Fitting a helical minibinder to an MPN domain

This site poses a problem of mixed chemistry. Methionines, leucines and aromatic rings lie near acidic side chains and exposed backbone, so a binder has to cover greasy surface without stranding polar groups that would otherwise be in water. The target is an MPN domain-containing protein from Bacillaceae, and the binder is a minibinder of 89 residues with three helices.

Target sequence: MFRELRVPLNPDAGAAAAVNQKFDFYNKNVVYINRSVLNEIINHCREDLPYEACGLLSGQHGRNEMMWKIRSTEKSPTSFAMDMKQVSAALSGMKKLSQTMTGMYHSHPSAAPLPSRDDIRNFHDPAAAYFIISFANRKTSVKCFKIIDHKAFQVKFEVIR

Starting binder: MSSEKSVLLFNLARFIAKVEKALPRFEGKIKNDEGRERFEQLLKLYKEMQSYYNEIKSSPDSDEIFEEAIQIFSNVKKVIKELIRIELE

Predicted structure:
Amino acid sequence: MFRELRVPLNPDAGAAAAVNQKFDFYNKNVVYINRSVLNEIINHCREDLPYEACGLLSGQHGRNEMMWKIRSTEKSPTSFAMDMKQVSAALSGMKKLSQTMTGMYHSHPSAAPLPSRDDIRNFHDPAAAYFIISFANRKTSVKCFKIIDHKAFQVKFEVIR
Amino acid sequence: MSSEKSVLLFNLARFIAKVEKALPRFEGKIKNDEGRERFEQLLKLYKEMQSYYNEIKSSPDSDEIFEEAIQIFSNVKKVIKELIRIELE
Repeated sequence: MFRELRVPLNPDAGAAAAVNQKFDFYNKNVVYINRSVLNEIINHCREDLPYEACGLLSGQHGRNEMMWKIRSTEKSPTSFAMDMKQVSAALSGMKKLSQTMTGMYHSHPSAAPLPSRDDIRNFHDPAAAYFIISFANRKTSVKCFKIIDHKAFQVKFEVIR
Repeated sequence: MSSEKSVLLFNLARFIAKVEKALPRFEGKIKNDEGRERFEQLLKLYKEMQSYYNEIKSSPDSDEIFEEAIQIFSNVKKVIKELIRIELE
């Protein structure tokens, strides 16, 4: 069941219809993530507290089957930057395994599990699952989004295996 | 657009935005010629990053895209590190 983030802010009728059609196309299937991968993500993000952590996800058939830890070159509780050498190495590793990038993640040590406005504006892969891991209020929470035409839609994800 | 290009553009855009937000702070804390020189170098690199972002967005994928991005990130981080050092002295 989707909430406020699934409805674009102040859409006109034509623009809203076009975005919803793209959302339906890119979200035909449930987002799947392997239990071991979700655990690895949470552990990585917890280890990097109080700083934001980040990484990439890969697999086949759109499933999130592997995690690629990426060092943030920032030590910041409210910002991250991916180490580009590690991004390049991860993408090469995905290719060698005949996998594609299926998602990405980053953490919010103190903020809610919601993407920032800049995240939404600058993310250009509508097929990718965007996971945010939050430790706000001393709770671990994980939400997943699809970002389509500069709008974020919270999507359901299922843990498998 | 490929996932590789999407990740590169996303990471670059976040970095550009961070530098942009920090520019007024560094400008306001310039106290000597060394600091001014480094700030002007940062401005030049910031404009180059914006130009590079647009070039990548309109270009086909290549392995050279990542090498160029790594170099730009390295140069900017080096200048920011120098500015922080001067600011603390």

Structures and rankings alike are computed predictions, with no assay behind them. Each mutant is compared with the parent sequence, meaning the best design up to that point. At the outset, the binder's first helix supplies most of the contacts, with additions from the other two.

Q: What does A17M do in the binder's first helix?

A: The mutant ranks about the same, so the parent sequence stays. Ala17 only grazes the target's Asp118, whereas methionine rests against it. Meanwhile the binder's Met1 loses the target's His124. A greasy chain probably has little to gain beside a carboxylate.

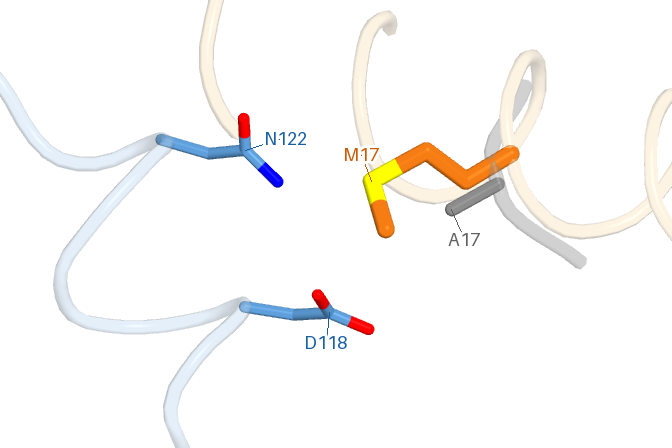
A17M near the target's Asp118 and Asn122, with the old side chain gray, the new one orange and target residues blue. Only one of the repeated predictions is pictured each time, with dashes for its possible hydrogen bonds; the discussion ignores those that don't recur across predictions.

Q: How does F73Y, in the third helix, fare?

A: Its rank is essentially unchanged, and the mutation is set aside. The binder's Phe73 lies against the target's Met84, while tyrosine instead hydrogen-bonds to the target's Thr73. The binder's Phe66 also picks up the target's Val87. Trading nonpolar contact for a polar bond seems to come out even.

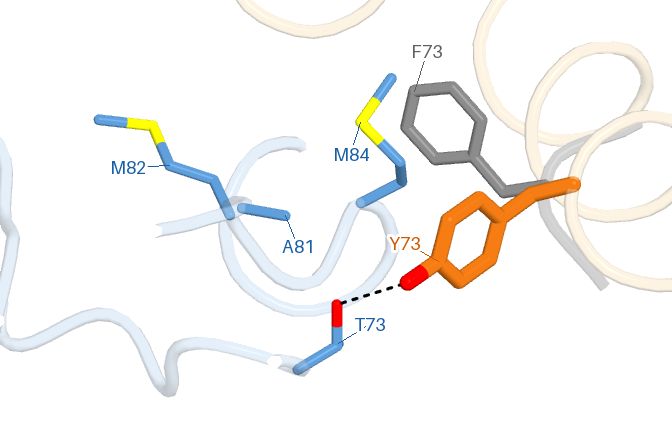
F73Y with the target's Thr73, Ala81, Met82 and Met84.

Q: What happens with F10I in the first helix?

A: It ranks worse and is dropped. The binder's Phe10 nestles among the target's Phe80, Met104, Asp119, Asn122, Phe123 and Tyr130. The mutant has no reliably predicted pose, so its contacts cannot be read. Isoleucine is hydrophobic too, but its shorter, branched shape may be a poor substitute for a flat ring.

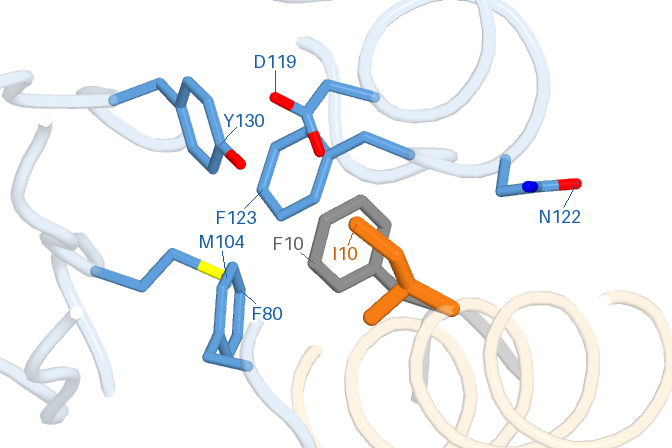
F10I with the target's Phe80, Met104, Asp119, Asn122, Phe123 and Tyr130.

Q: What comes of E4Y, near the start of that helix?

A: This mutant ranks better and becomes the parent sequence. Glu4 touches only the target's Leu91, whereas tyrosine spreads across Met84, Ser88 and Leu91 on the same target helix. Neighboring contacts shift too, with the binder's Val7 gaining the target's Met84 and losing Leu56. A broad, uncharged ring plausibly suits this largely nonpolar patch more than a carboxylate does.

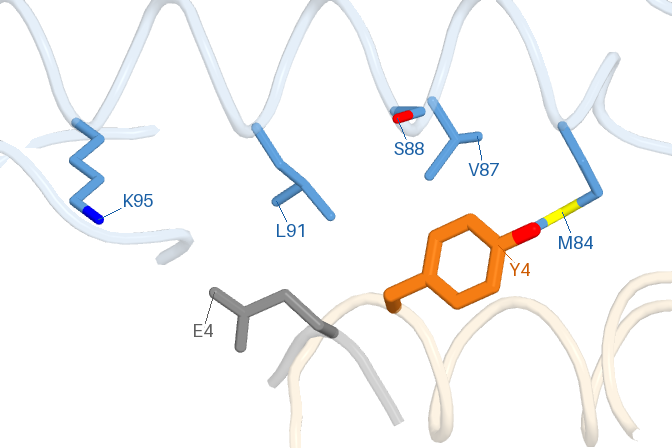
E4Y with the target's Met84, Val87, Ser88, Leu91 and Lys95.

Q: With Tyr4 in place, what does K77V do in the third helix?

A: It ranks worse, so lysine stays. The binder's Lys77 hydrogen-bonds to Thr73 in a target loop, while valine keeps no lasting contact with the target. Valine is short and has no side-chain hydrogen-bond donor, which may account for the decline.

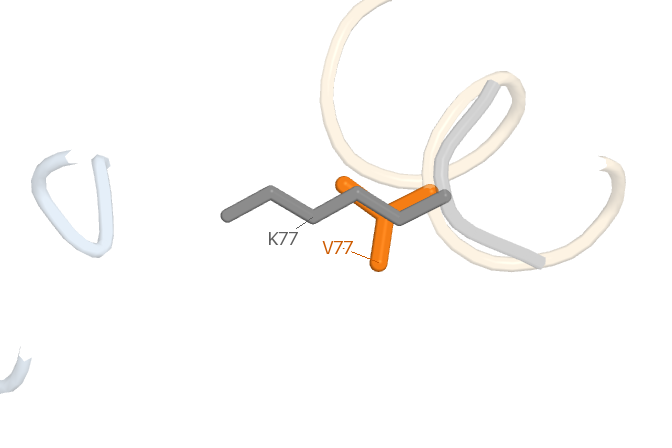
K77V, with the old binder overlaid on the new pose and no target residue near enough to draw.

Q: How does A13G, in the first helix, compare?

A: The mutant ranks far better, and the parent sequence now carries E4Y/A13G. Ala13 presses on the target's Asn122, which glycine only brushes, and the binder's Arg14 gains contact with the target's Asp118. Removing a methyl group might let the helix settle more comfortably. Still, glycine usually destabilizes helices, and these small contact changes do not explain so large a gain.

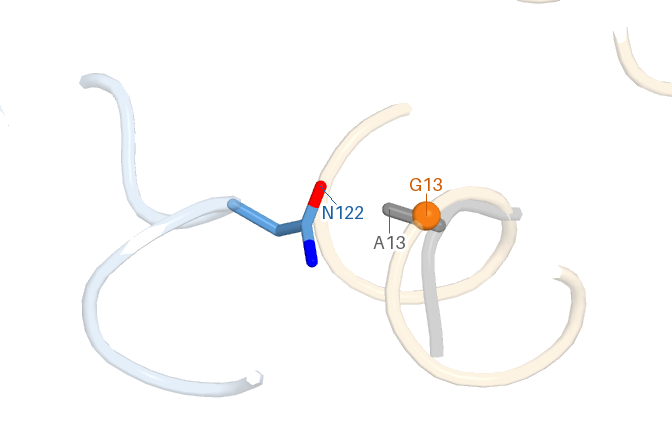
A13G beside the target's Asn122.

Q: What about A17R, one helical turn along?

A: The ranking holds about level, and alanine is retained. Where Ala17 hardly meets the target's Asp118, arginine lies against both Asp118 and Arg121, bringing two positive charges close together. The binder also loses contacts from Ile70 to the target's Met84 and from Lys77 to the target's Thr73. As with methionine, extra reach here brings no net benefit.

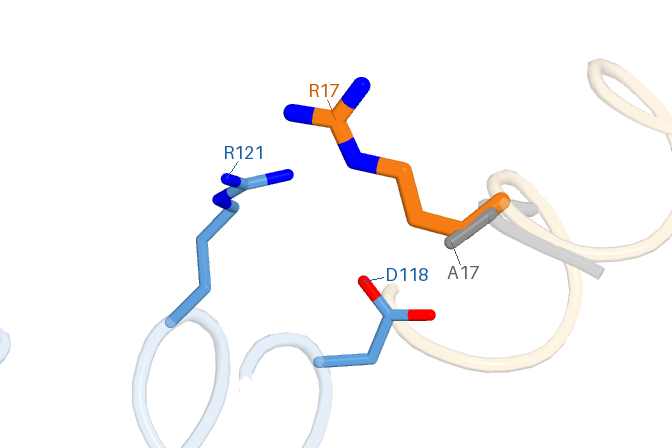
A17R with the target's Asp118 and Arg121.

Q: What follows from N11M, also in the first helix?

A: A worse rank, and the parent sequence stands. The binder's Asn11 sits against the target's Ala81 and Met82 and hydrogen-bonds to the Met82 backbone. Methionine keeps both neighbors and adds the target's Phe80, but gives up that bond. The binder's Tyr53 also loses its hydrogen bond to the target's Asn122. Covering a loop's backbone without offering it a polar partner is a likely cost.

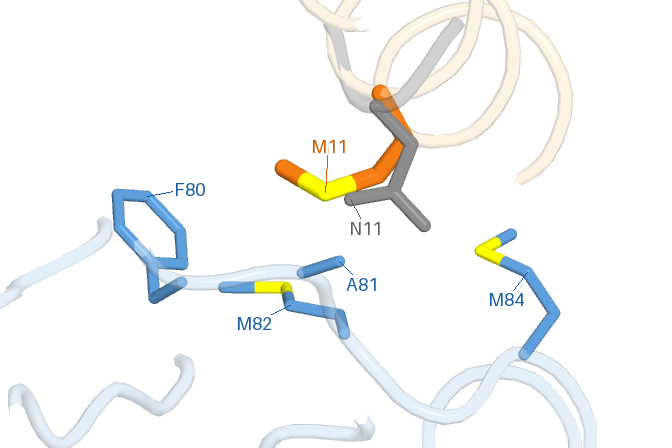
N11M with the target's Phe80, Ala81, Met82 and Met84.

Q: Does K18R, further along that helix, change anything?

A: The two rank about equally, so lysine remains. The binder's Lys18 forms a salt bridge with the target's Glu74. Arginine preserves it and also touches the target's Ser79, while the binder's Lys77 gains its own bridge to Glu74. Either long, positive side chain appears to serve.

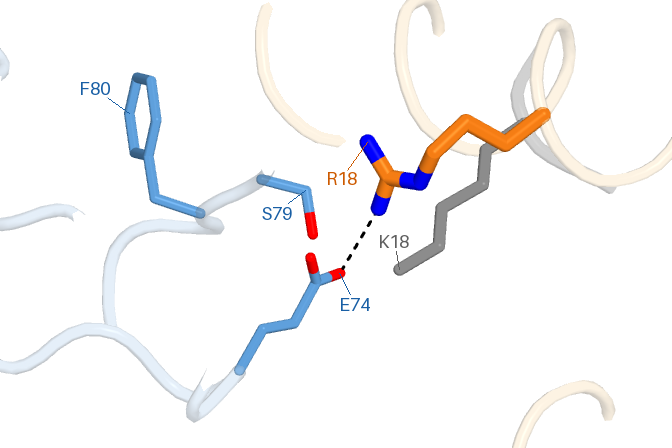
K18R with the target's Glu74, Ser79 and Phe80.

Q: Where does F10H land?

A: It ranks about even with the parent sequence and is not adopted. Histidine keeps the target neighbors of Phe10 except Phe80, and adds hydrogen bonds to the target's Tyr130 and the backbone of Asn122. Those bonds may offset the smaller nonpolar surface. Taken with F10I, this suggests that a flat ring matters more here than greasiness alone.

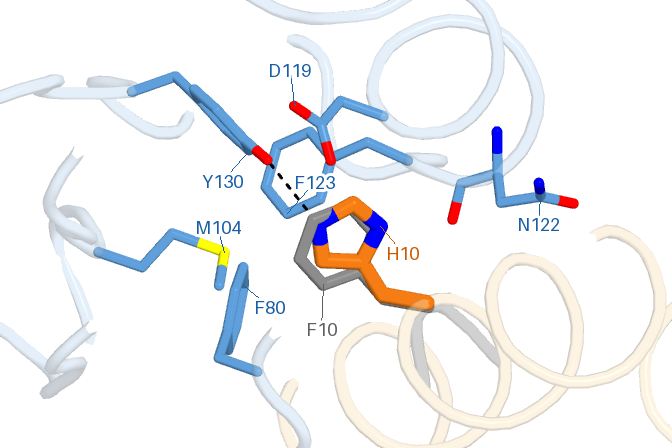
F10H with the target's Phe80, Met104, Asp119, Asn122, Phe123 and Tyr130.

Q: What is the effect of V7K in the first helix?

A: The mutant ranks far worse and is discarded. The binder's Val7 is surrounded by the target's Met82, Met84, Val87 and Met101, all nonpolar. With lysine, the prediction finds no dependable placement for the binder. The likely trouble is a long, charged side chain shut away from water with no acid to pair with.

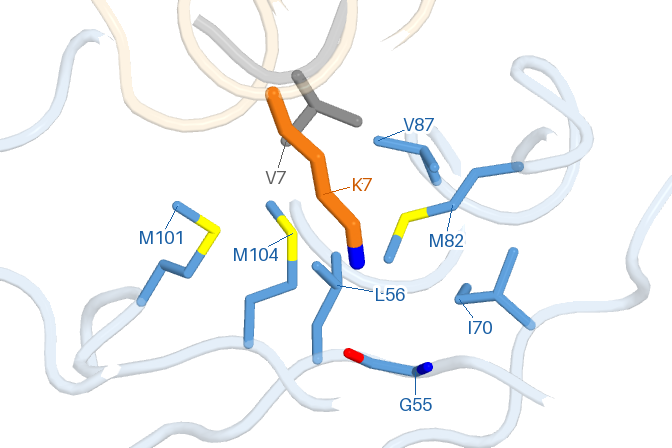
V7K overlaid on the earlier design's pose, with target residues including Leu56, Met82, Val87, Met101 and Met104.

Q: And K81N, in the third helix?

A: It makes no real difference to the rank and is not kept. Neither lysine nor asparagine at binder position 81 stays in contact with the target, so this polar swap probably falls outside the interface.

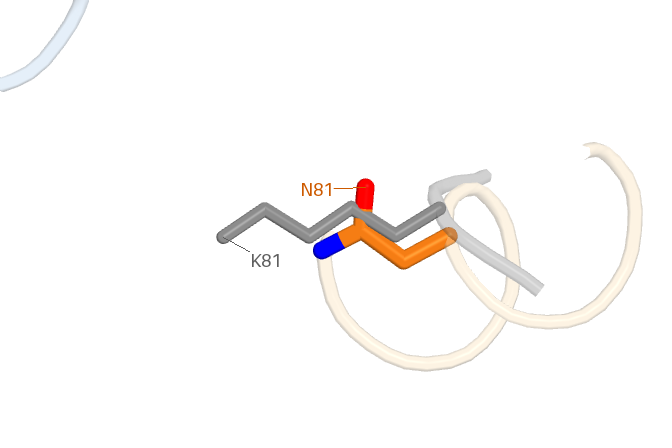
K81N, with no target residue close enough to be shown.

Q: How does V7I turn out?

A: It ranks alongside the parent sequence, which keeps valine. Isoleucine retains the target's Met82, Met84, Val87 and Met101 and also reaches Leu56. The pocket seems to have room for an extra carbon in a nonpolar side chain, without rewarding it.

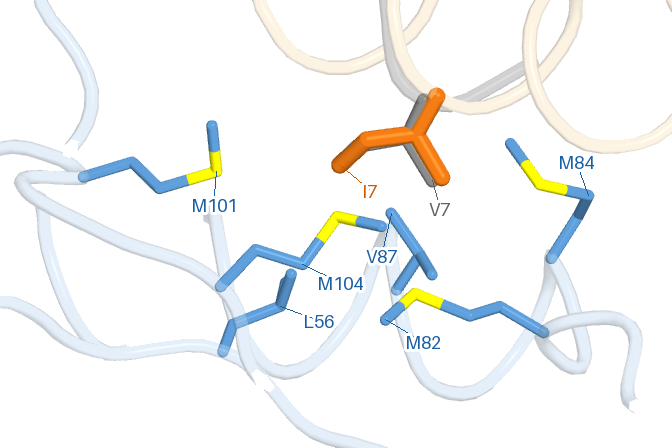
V7I with the target's Leu56, Met82, Met84, Val87, Met101 and Met104.

Q: What does Y4H do?

A: This one ranks worse, so tyrosine stays. Histidine keeps the target's Ser88 and Leu91, even hydrogen-bonding to the serine, but lacks the contact Tyr4 makes with the target's Met84. The binder's Ser3 also slips off the target's Leu91. A smaller, more polar ring apparently covers too little of this patch.

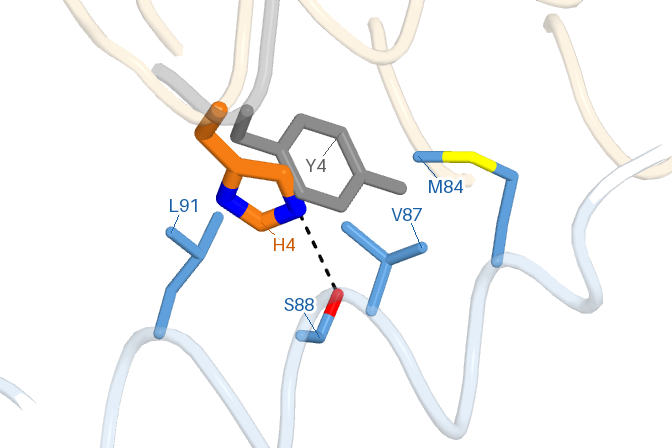
Y4H with the target's Met84, Val87, Ser88 and Leu91.

Q: How does the first helix respond to K18P?

A: The mutant ranks far worse and is left behind. The salt bridge from Lys18 to the target's Glu74 disappears, and proline makes no persistent contact in its place. The binder's Arg14 also stops resting on the target's Asp118. Proline lacks the backbone NH that a helix uses, so distortion may add to the cost of the lost charge.

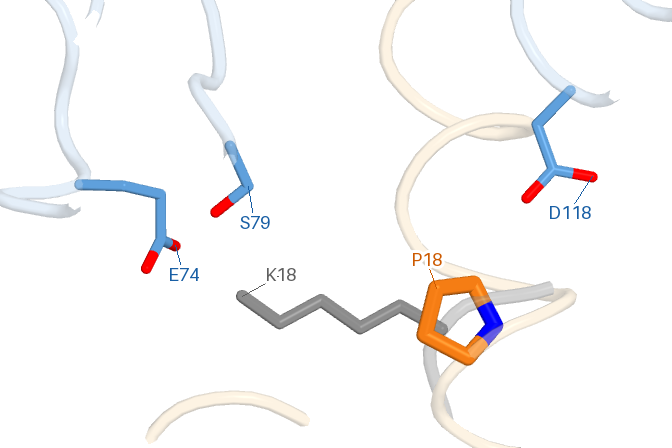
K18P with the target's Glu74, Ser79 and Asp118.

Q: What is the result of L8A in the same helix?

A: Alanine ranks far worse, and leucine is kept. The binder's Leu8 leans on the target's Met84, which alanine scarcely reaches, and the binder's Asn11 loses the target's Ala81. Leucine's bulk probably helps enclose the methionine, and it may support the binder's own fold too.

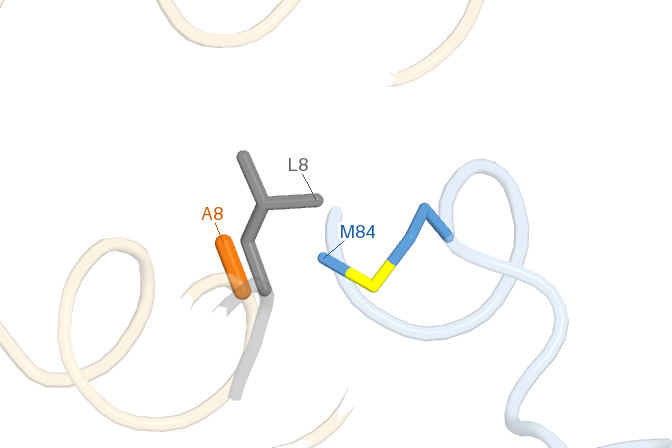
L8A beside the target's Met84.

Q: How does Y4I compare?

A: It ranks worse, leaving the parent sequence unchanged. Tyr4 spans the target's Met84, Ser88 and Leu91, but isoleucine touches only Leu91, as the original glutamate did. Being hydrophobic seems insufficient here. Of the side chains tried at this position, only tyrosine extends across the whole patch.

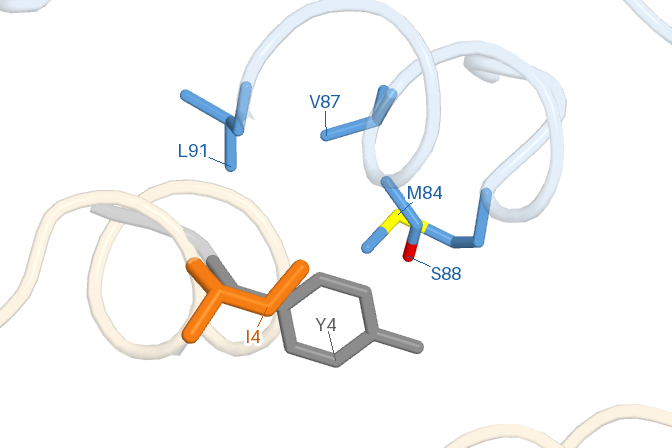
Y4I with the target's Met84, Val87, Ser88 and Leu91.

Q: What happens with K77E?

A: The mutant ranks worse and is not carried forward. Lys77 hydrogen-bonds to the target's Thr73, which glutamate only skims. Like valine, it removes a long, positive donor, and it may also be repelled by the target's nearby Glu74. The bond alone may not be the explanation, since A17R loses it without falling in rank.

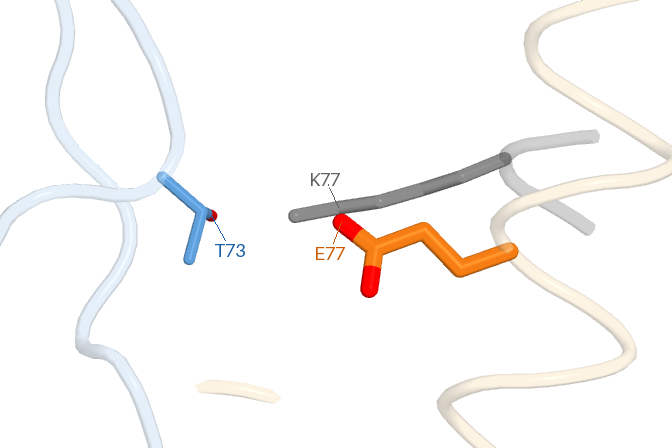
K77E beside the target's Thr73, with the old binder overlaid on the new pose.

The best design overall carries E4Y/A13G. It ranks far better than the starting binder, and its interface is predicted with confidence.

Final binder: MSSYKSVLLFNLGRFIAKVEKALPRFEGKIKNDEGRERFEQLLKLYKEMQSYYNEIKSSPDSDEIFEEAIQIFSNVKKVIKELIRIELE

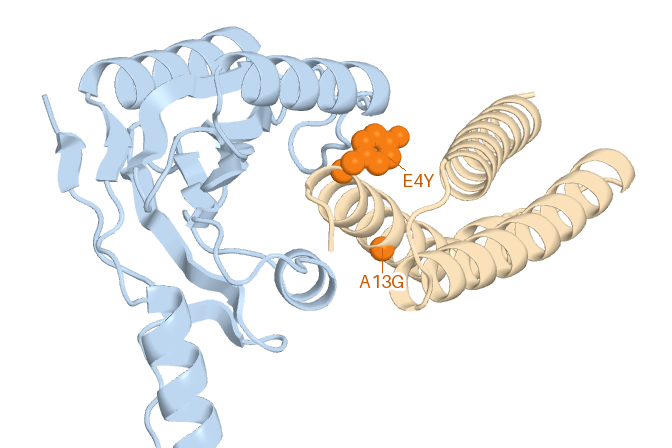
The whole final complex, with the target pale blue, the binder pale orange and the changed positions as orange spheres.

The predictions favor a binder whose first helix carries the interface. On the target's nonpolar patch around Met84, Val87 and Leu91, they favor a broad tyrosine ring at binder position 4, valine or isoleucine at 7, and the bulk of leucine at 8. Binder position 10 does best with a flat ring, phenylalanine or histidine, beside the target's Phe123 and Tyr130. At binder position 13, facing the target's Asn122, glycine is strongly preferred to alanine, for reasons that remain uncertain.

Around that core, the predictions favor polar partners: binder Asn11 for the target's Met82 backbone, lysine or arginine at binder position 18 for the target's Glu74, and binder Lys77 near the target's Thr73. The binder's Arg14 and Lys21 pair with the target's Asp119 and Asp118, respectively, though neither is tested by mutation. The swaps tried at binder positions 17, 73 and 81 bring no predicted gain.

The changes to avoid in the binder, on these predictions, are a buried charge at 7, proline at 18, smaller side chains at 4 or 8, isoleucine at 10, methionine at 11, and valine or glutamate at 77.